User: The target is a bacterial TIR-like domain protein, ThsB, of the Thoeris antiphage system. Its sequence is MITKKRAFISFDIDHDEYVKKMLVGQAKFPDSPFEFKDNSVKEHLTGDWKEKVRRRMDNVDIVIVLCGTQTHTASGVAAELTIAKGKGKPYFLLTAYPDKSCTKPKSASTSDKAYKWTWDNLKKLIDGAR

The first template, a 69-residue minibinder, is SIEAILRAVPPSIIKLALEAVAQARRKLRSSARRARGGSRKAAKDAIIYRDVLLEDIRGFIEEARRRMQ

A model of the two together, with the target as the first chain:
């Protein structure tokens, strides 16, 4: 029996929302190793959004960071990755676009590799392969 | 029009959408084949893959429309 991992998806909302929607679509596949429940910020964020993020991360098993072309400027993504690191949450970075130079959030360390987004890689990364 | 989409939507978004649609279609096709062979699980899976395929297509149309505004 394969238990699906509960995932938090961190992404640059100003540039990469469509890419995030595609990843959510993959999560819906019956053979997906992860699930994404809509923990969206459709409730308008207040000044306590980081605390809401911390609570959401208490309820997930893994954090997926989508890296687009401007993710290095996305302070929200940098903060979310910092929170994940502080909580000891497993995480990995995925490059969002196969034919573009993608960037990492500012809080990524030099050891944080951004992996090519393929179905095979996604399955391995969810299982902890690095 | 197709020309308007090509002007408004970056090639990287078009490629991503095409890859997503192709993946969902391949999974649908495989599940539909197994469902014709009698698998009830494959029949249920095919419905889900079809729904994801349609969501991917609709999602691209919505994104293209947003960019053309």
């Amino acid at each position: 029996m394969i238990t699906k991992k509960r995932a938090f998806i961190s992404f640059d909302i100003d540039h990469d929302e469509y890419v995030k929607k595609m990843l959510v679509g993959q999560a819906k596949f019956p053979d997906s190793p992860f699930e994404f429940k809509d923990n969206s910020v459709k409730e308008h964020l207040t000044g306590d959004w980081k605390e809401k993020v911390r609570r959401r991360m208490d309820n997930v098993d893994i954090v997926i960071v989508l890296c687009g072309t401007q993710t290095h400027t996305a302070s929200g993504v940098a903060a979310e990755l910092t929170i994940a690191k502080g909580k000891g949450k497993p995480y990995f970075l995925l490059t969002a676009y196969p034919d573009k130079s993608c960037t990492k959030p500012k809080s990524a360390s030099t050891s944080d590799k951004a992996y090519k987004w393929t179905w095979d890689n996604l399955k391995k990364l969810i299982d902890g392969a690095r | 029009s197709i020309e308007a989409i090509l002007r408004a939507v970056p090639p990287s978004i078009i490629k991503l959408a095409l890859e997503a649609v192709a993946q969902a279609r391949r999974k649908l096709r495989s599940s539909a084949r197994r469902a014709r062979g009698g698998s009830r699980k494959a029949a249920k899976d095919a419905i889900i893959y079809r729904d994801v395929l349609l969501e991917d297509i609709r999602g691209f149309i919505e994104e293209a429309r947003r960019r053309m505004q």

Where does it sit?

Expert: Its helices 2 and 3 lie along the target helix bearing Tyr18 and Met22, reaching the target's Phe29–Asp31 loop at one end and Pro98 and Lys100 at the other. All structures and mutation effects here come from computational prediction rather than measurement.

User: Does binder mutation K27I weaken or strengthen binding?

Expert: It greatly weakens predicted binding. Lys27, on helix 2, rests against the target's Phe29 and Trp119 and forms a salt bridge with its Asp31. Isoleucine lacks both reach and charge, which may be why this candidate has no reliable placement.

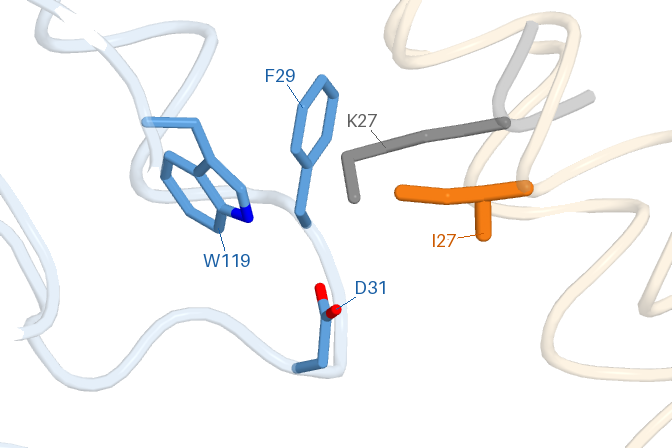
K27I beside target Phe29, Asp31 and Trp119, with the old side chain gray, the new one orange and target residues blue. In every panel, a dashed line is a polar contact in that particular model; a bond that most other predictions lack is treated as absent in the text.

User: After D45N, does the binder bind more or less avidly?

Expert: Far less avidly, the prediction suggests. Asp45, on helix 3, touches target Pro30, and the similarly sized amide leaves the complex uncertain. Charge may matter, though a proline contact doesn't explain why.

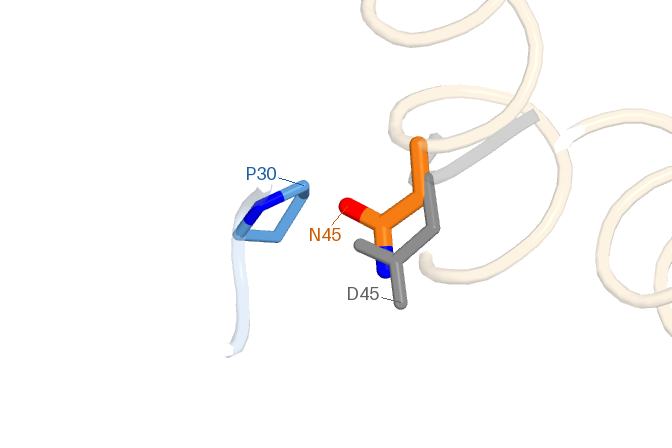
D45N beside target Pro30.

User: What is the impact of D45A with Y49H?

Expert: Computed binding strength drops sharply. Both original residues meet target Pro30, and Tyr49 also lies against target Phe29 and hydrogen-bonds to target Asp31. No dependable arrangement emerges, and the mutations' effects can't be separated.

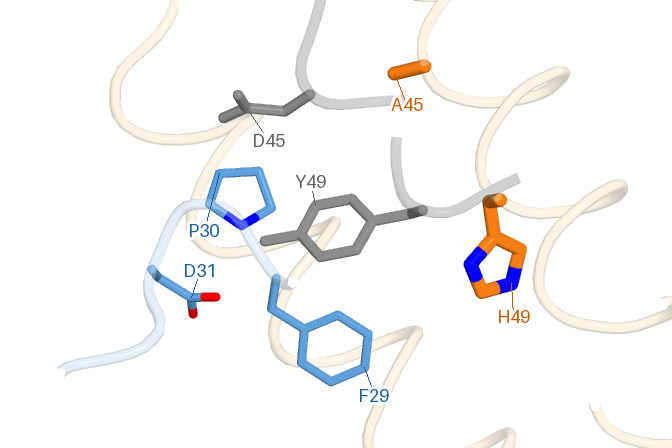
Y49H and D45A with target Phe29, Pro30 and Asp31.

User: If S30E and I48K were the only differences from the template, would binding stay the same?

Expert: No, it is expected to fall steeply. Ser30 has no consistent target contact, while Ile48 leans on target Pro30. The candidate's docking is unresolved. Lysine may suit that nonpolar ring poorly, but either mutation could be responsible.

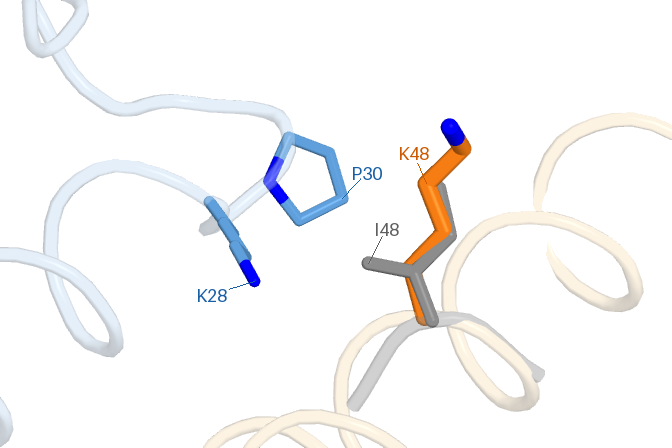
I48K near target Lys28 and Pro30.

User: Is the A17I candidate worse at binding than the template?

Expert: Yes, it is predicted to be much worse. Ala17, on helix 2, grazes target Tyr18, and isoleucine only brushes that ring and target Met22. Crowding is possible, but these light contacts don't explain the loss.

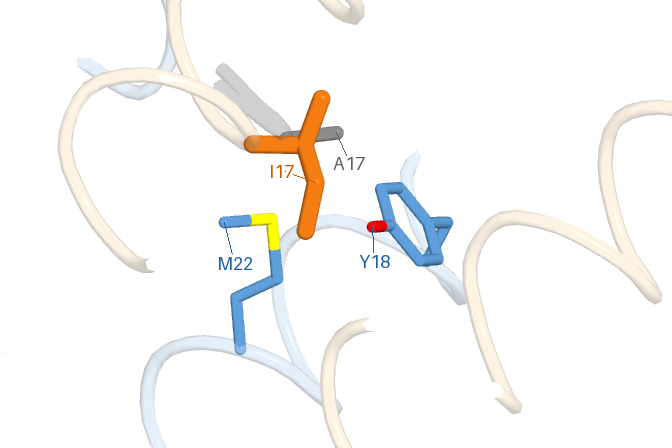
A17I with target Tyr18 and Met22.

User: What does D45Y do to binding?

Expert: It severely weakens modelled binding. An aromatic ring replacing the aspartate beside target Pro30 yields no convincing complex. Like asparagine and alanine, tyrosine removes the negative charge, which hints that the carboxylate matters.

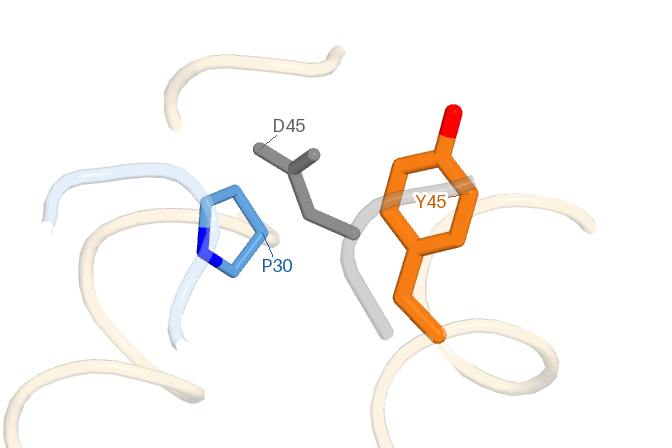
D45Y beside target Pro30.

User: Do V52M and E63M together weaken or strengthen binding?

Expert: They greatly weaken it in the prediction. On helix 3, Val52 fits against the target's Gly25 and Phe29, and Glu63 against its Tyr18. The new contacts are uncertain. Methionine might be too long for the close approach to glycine, though neither mutation is isolated.

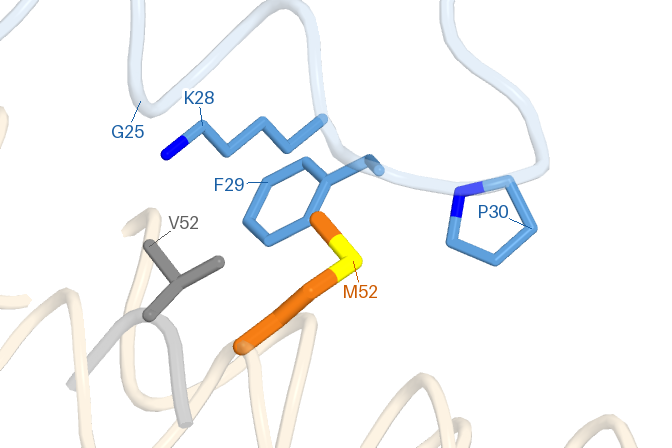
V52M with target Gly25, Lys28, Phe29 and Pro30.

User: After K27V and E63W, is binding more or less avid?

Expert: Far less avid, as modelled, with no trustworthy placement. Valine cannot keep Lys27's salt bridge to target Asp31, and tryptophan adds bulk where Glu63 meets target Tyr18. The lost charge echoes K27I, but both mutations may contribute.

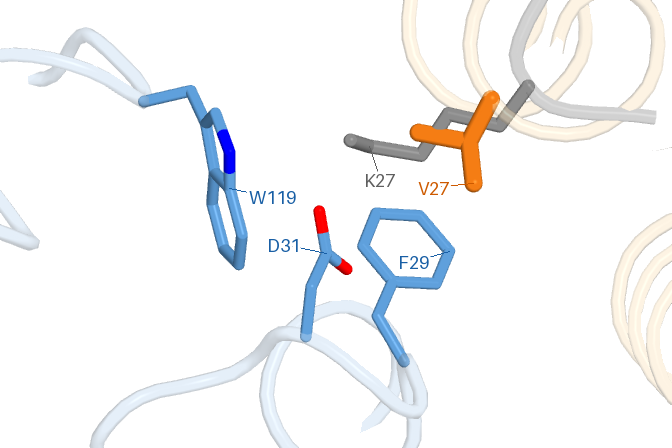
K27V with target Phe29, Asp31 and Trp119.

User: How does Y49N affect binding strength?

Expert: Predicted strength decreases heavily, and the binder's position becomes unclear. Asparagine is probably too short to cover the target's Phe29 and Pro30 while reaching its Asp31, as tyrosine's ring and hydroxyl do.

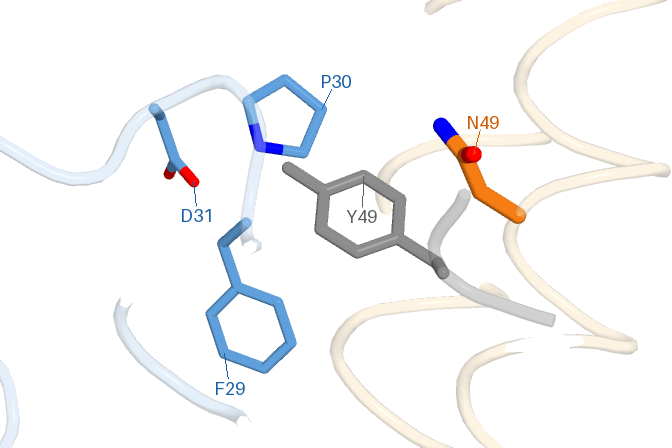
Y49N with target Phe29, Pro30 and Asp31.

User: With F60V alone, would binding remain the same?

Expert: No, it is computed to fall a long way. Both side chains at this helix 3 position only skim target Tyr18, so the contacts offer no explanation. Phenylalanine may help support the binder's own fold.

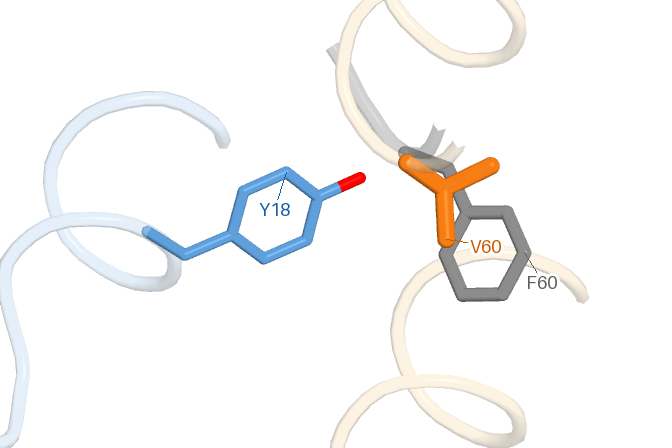
F60V beside target Tyr18.

User: Is the L16V candidate worse than the template?

Expert: No, its predicted binding is better, and it becomes the template. Leu16, on helix 2, contacts target Val19 and Met22, while valine keeps only the methionine. A shorter hydrophobic side chain may let the helix settle more comfortably.

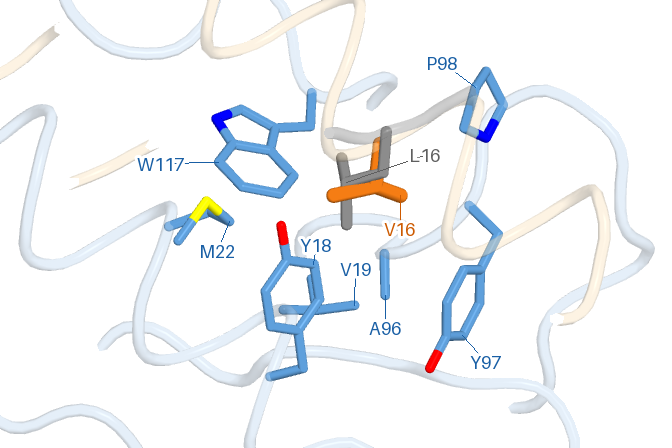
L16V amid target Tyr18, Val19, Met22, Tyr97 and Trp117.

User: What does K27F do to binding?

Expert: It sharply weakens expected binding, leaving no credible docking. Phenylalanine might seem suited to the target's Phe29 and Trp119, but like isoleucine and valine it cannot pair with target Asp31, the likely shared problem.

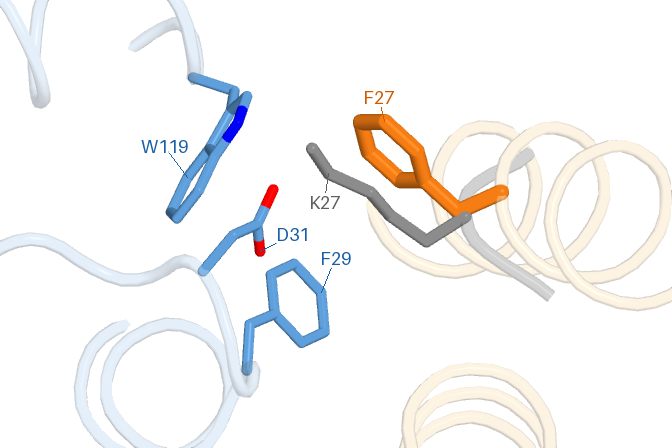
K27F with target Phe29, Asp31 and Trp119.

User: Do E19K and G59L weaken or strengthen binding?

Expert: They strengthen predicted binding, and both enter the template. On helix 2, Glu19 hardly reaches target Pro98, whereas lysine hydrogen-bonds to the backbone of target Trp117. On helix 3, Gly59 grazes target Tyr18, whereas leucine lies against target Lys21 and Met22, plausibly filling a gap. Either or both could supply the gain.

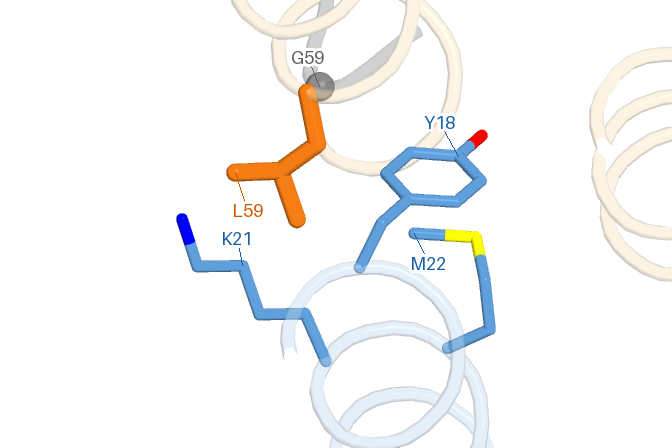
G59L with target Tyr18, Lys21 and Met22.

User: After F60D, does the binder hold on more or less avidly?

Expert: Much less avidly, by prediction. In this template Phe60 sits against target Tyr18, and with aspartate the complex is poorly defined. Together with F60V, this suggests a need for a large nonpolar side chain.

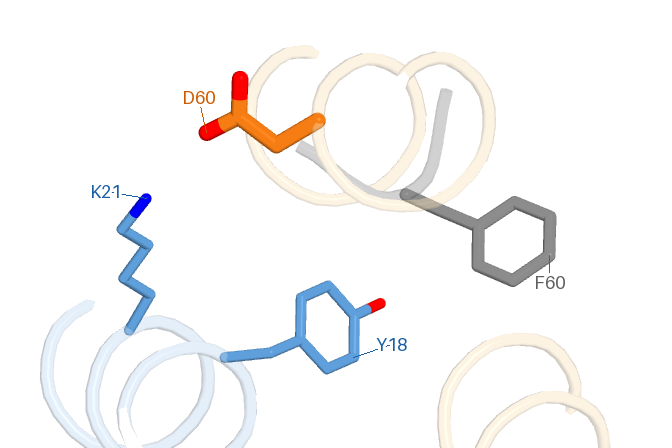
F60D near target Tyr18 and Lys21.

User: What is the impact of V16E?

Expert: Modelled binding strength plunges. Val16 now nestles among the target's Val19, Met22 and Tyr97. Glutamate gives no reliable fit, probably because burying a charge there is costly.

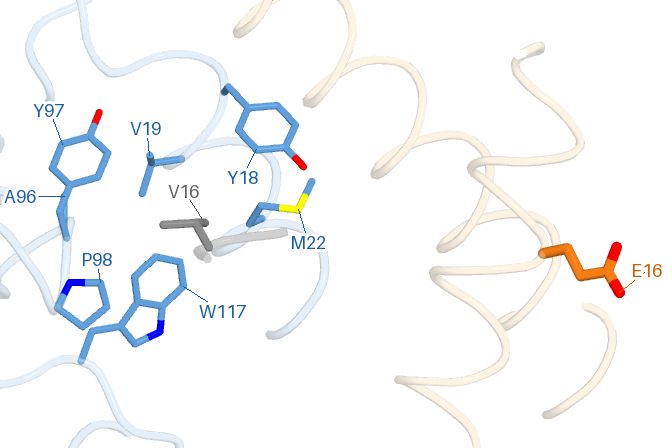
V16E amid target Val19, Met22 and Tyr97.

User: If V16W were the only difference, would binding hold steady?

Expert: No, a large decrease is predicted. Tryptophan trades valine's contacts for packing against target Trp117 and a hydrogen bond to target Ala96's backbone. Meanwhile, binder Lys15, Ala17 and Ala20 lose touch with target Asp99, Tyr18 and Met22, respectively, suggesting that the bulky ring displaces helix 2.

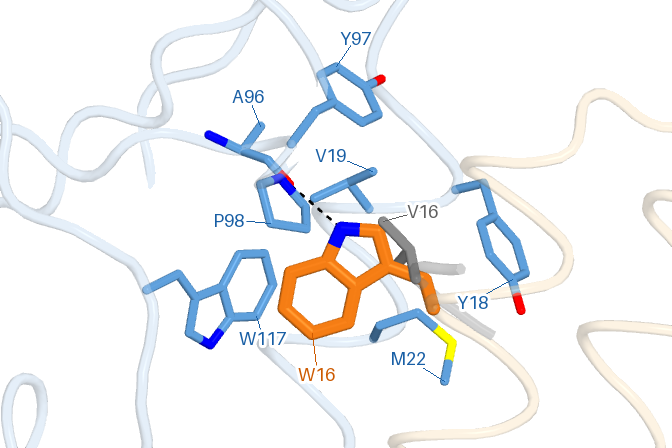
V16W amid target Val19, Met22, Ala96, Tyr97 and Trp117.

User: Does the D56Y candidate bind worse than the template?

Expert: No, it is predicted to bind better and becomes the template. Asp56, on helix 3, scarcely meets target Tyr18 and Met22. Tyrosine covers the target's Met22 and Gly25 and hydrogen-bonds to the backbone of its Met22 and Gln26, so it seems to fill the space left by glycine's lack of a side chain. Binder Gln23 also regains a hydrogen bond to target Gln26, and binder Val52 now reaches target Lys28.

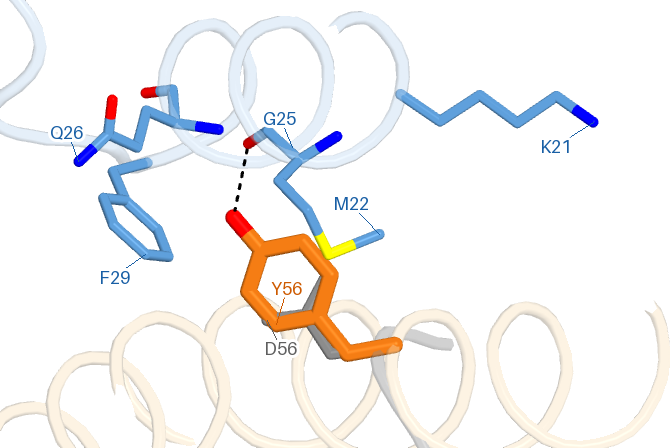
D56Y with target Lys21, Met22, Gly25, Gln26 and Phe29.

User: What does S12M do to binding?

Expert: Nothing notable in the prediction, so the template keeps Ser12. Either side chain on helix 2 touches target Tyr97 and Lys100. Binder Ile13 picks up contact with that tyrosine, without evident benefit.

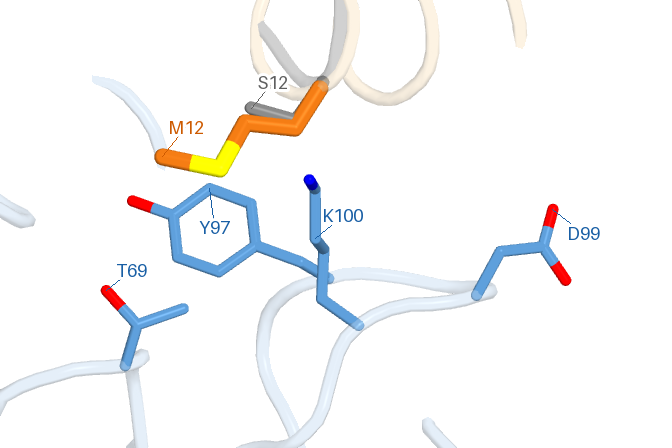
S12M near target Thr69, Tyr97, Asp99 and Lys100.

User: Do K19F and A24W weaken or strengthen binding?

Expert: They greatly weaken computed binding. Phe19 rests on target Trp117 and Thr118 but gives up lysine's hydrogen bond, and Trp24 only brushes target Phe29, where alanine fits closely. Binder Val16 shifts from target Met22 to Tyr18, while binder Ala17 and Ala20 lose their packing. Added bulk may unseat helix 2, through either mutation.

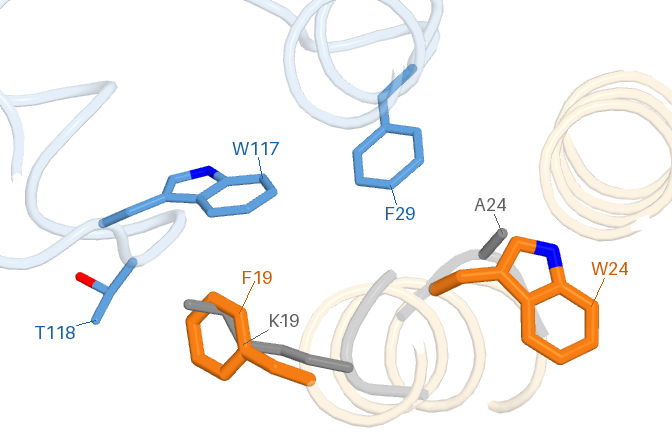
K19F and A24W with target Phe29, Trp117 and Thr118.

User: Which design is best overall?

Expert: The template carrying L16V, E19K, D56Y and G59L, predicted to bind far better than the start: SIEAILRAVPPSIIKVALKAVAQARRKLRSSARRARGGSRKAAKDAIIYRDVLLEYIRLFIEEARRRMQ

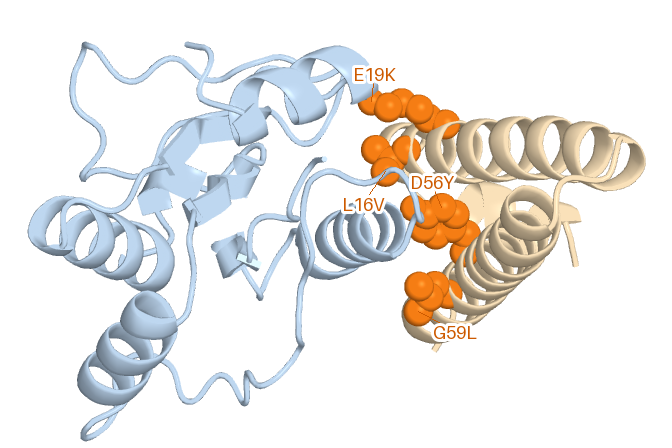
The whole final complex, with the target pale blue, the binder pale orange and side chains that differ from the start as orange spheres.

User: What does this target want from a binder?

Expert: Around the target's Phe29–Asp31 loop, the predictions favor keeping the binder's long, positive Lys27, its aromatic hydrogen-bond donor Tyr49 and its acidic Asp45. Nonpolar Ile48 and Val52 complete that binder surface, though the evidence for them comes only from paired mutations.

Along the target helix, they favor a compact hydrophobic residue at binder position 16, alanine at 17, tyrosine at 56 and phenylalanine at 60. Lysine at 19, reaching target backbone, and leucine at 59, against target Met22, are favored as a pair.

They disfavor removing the charge at binder positions 27 or 45, placing an acid at 16 or 60, shrinking the rings at 49 or 60, and adding bulk at 16 or 17, where helix 2 appears to have little room to spare.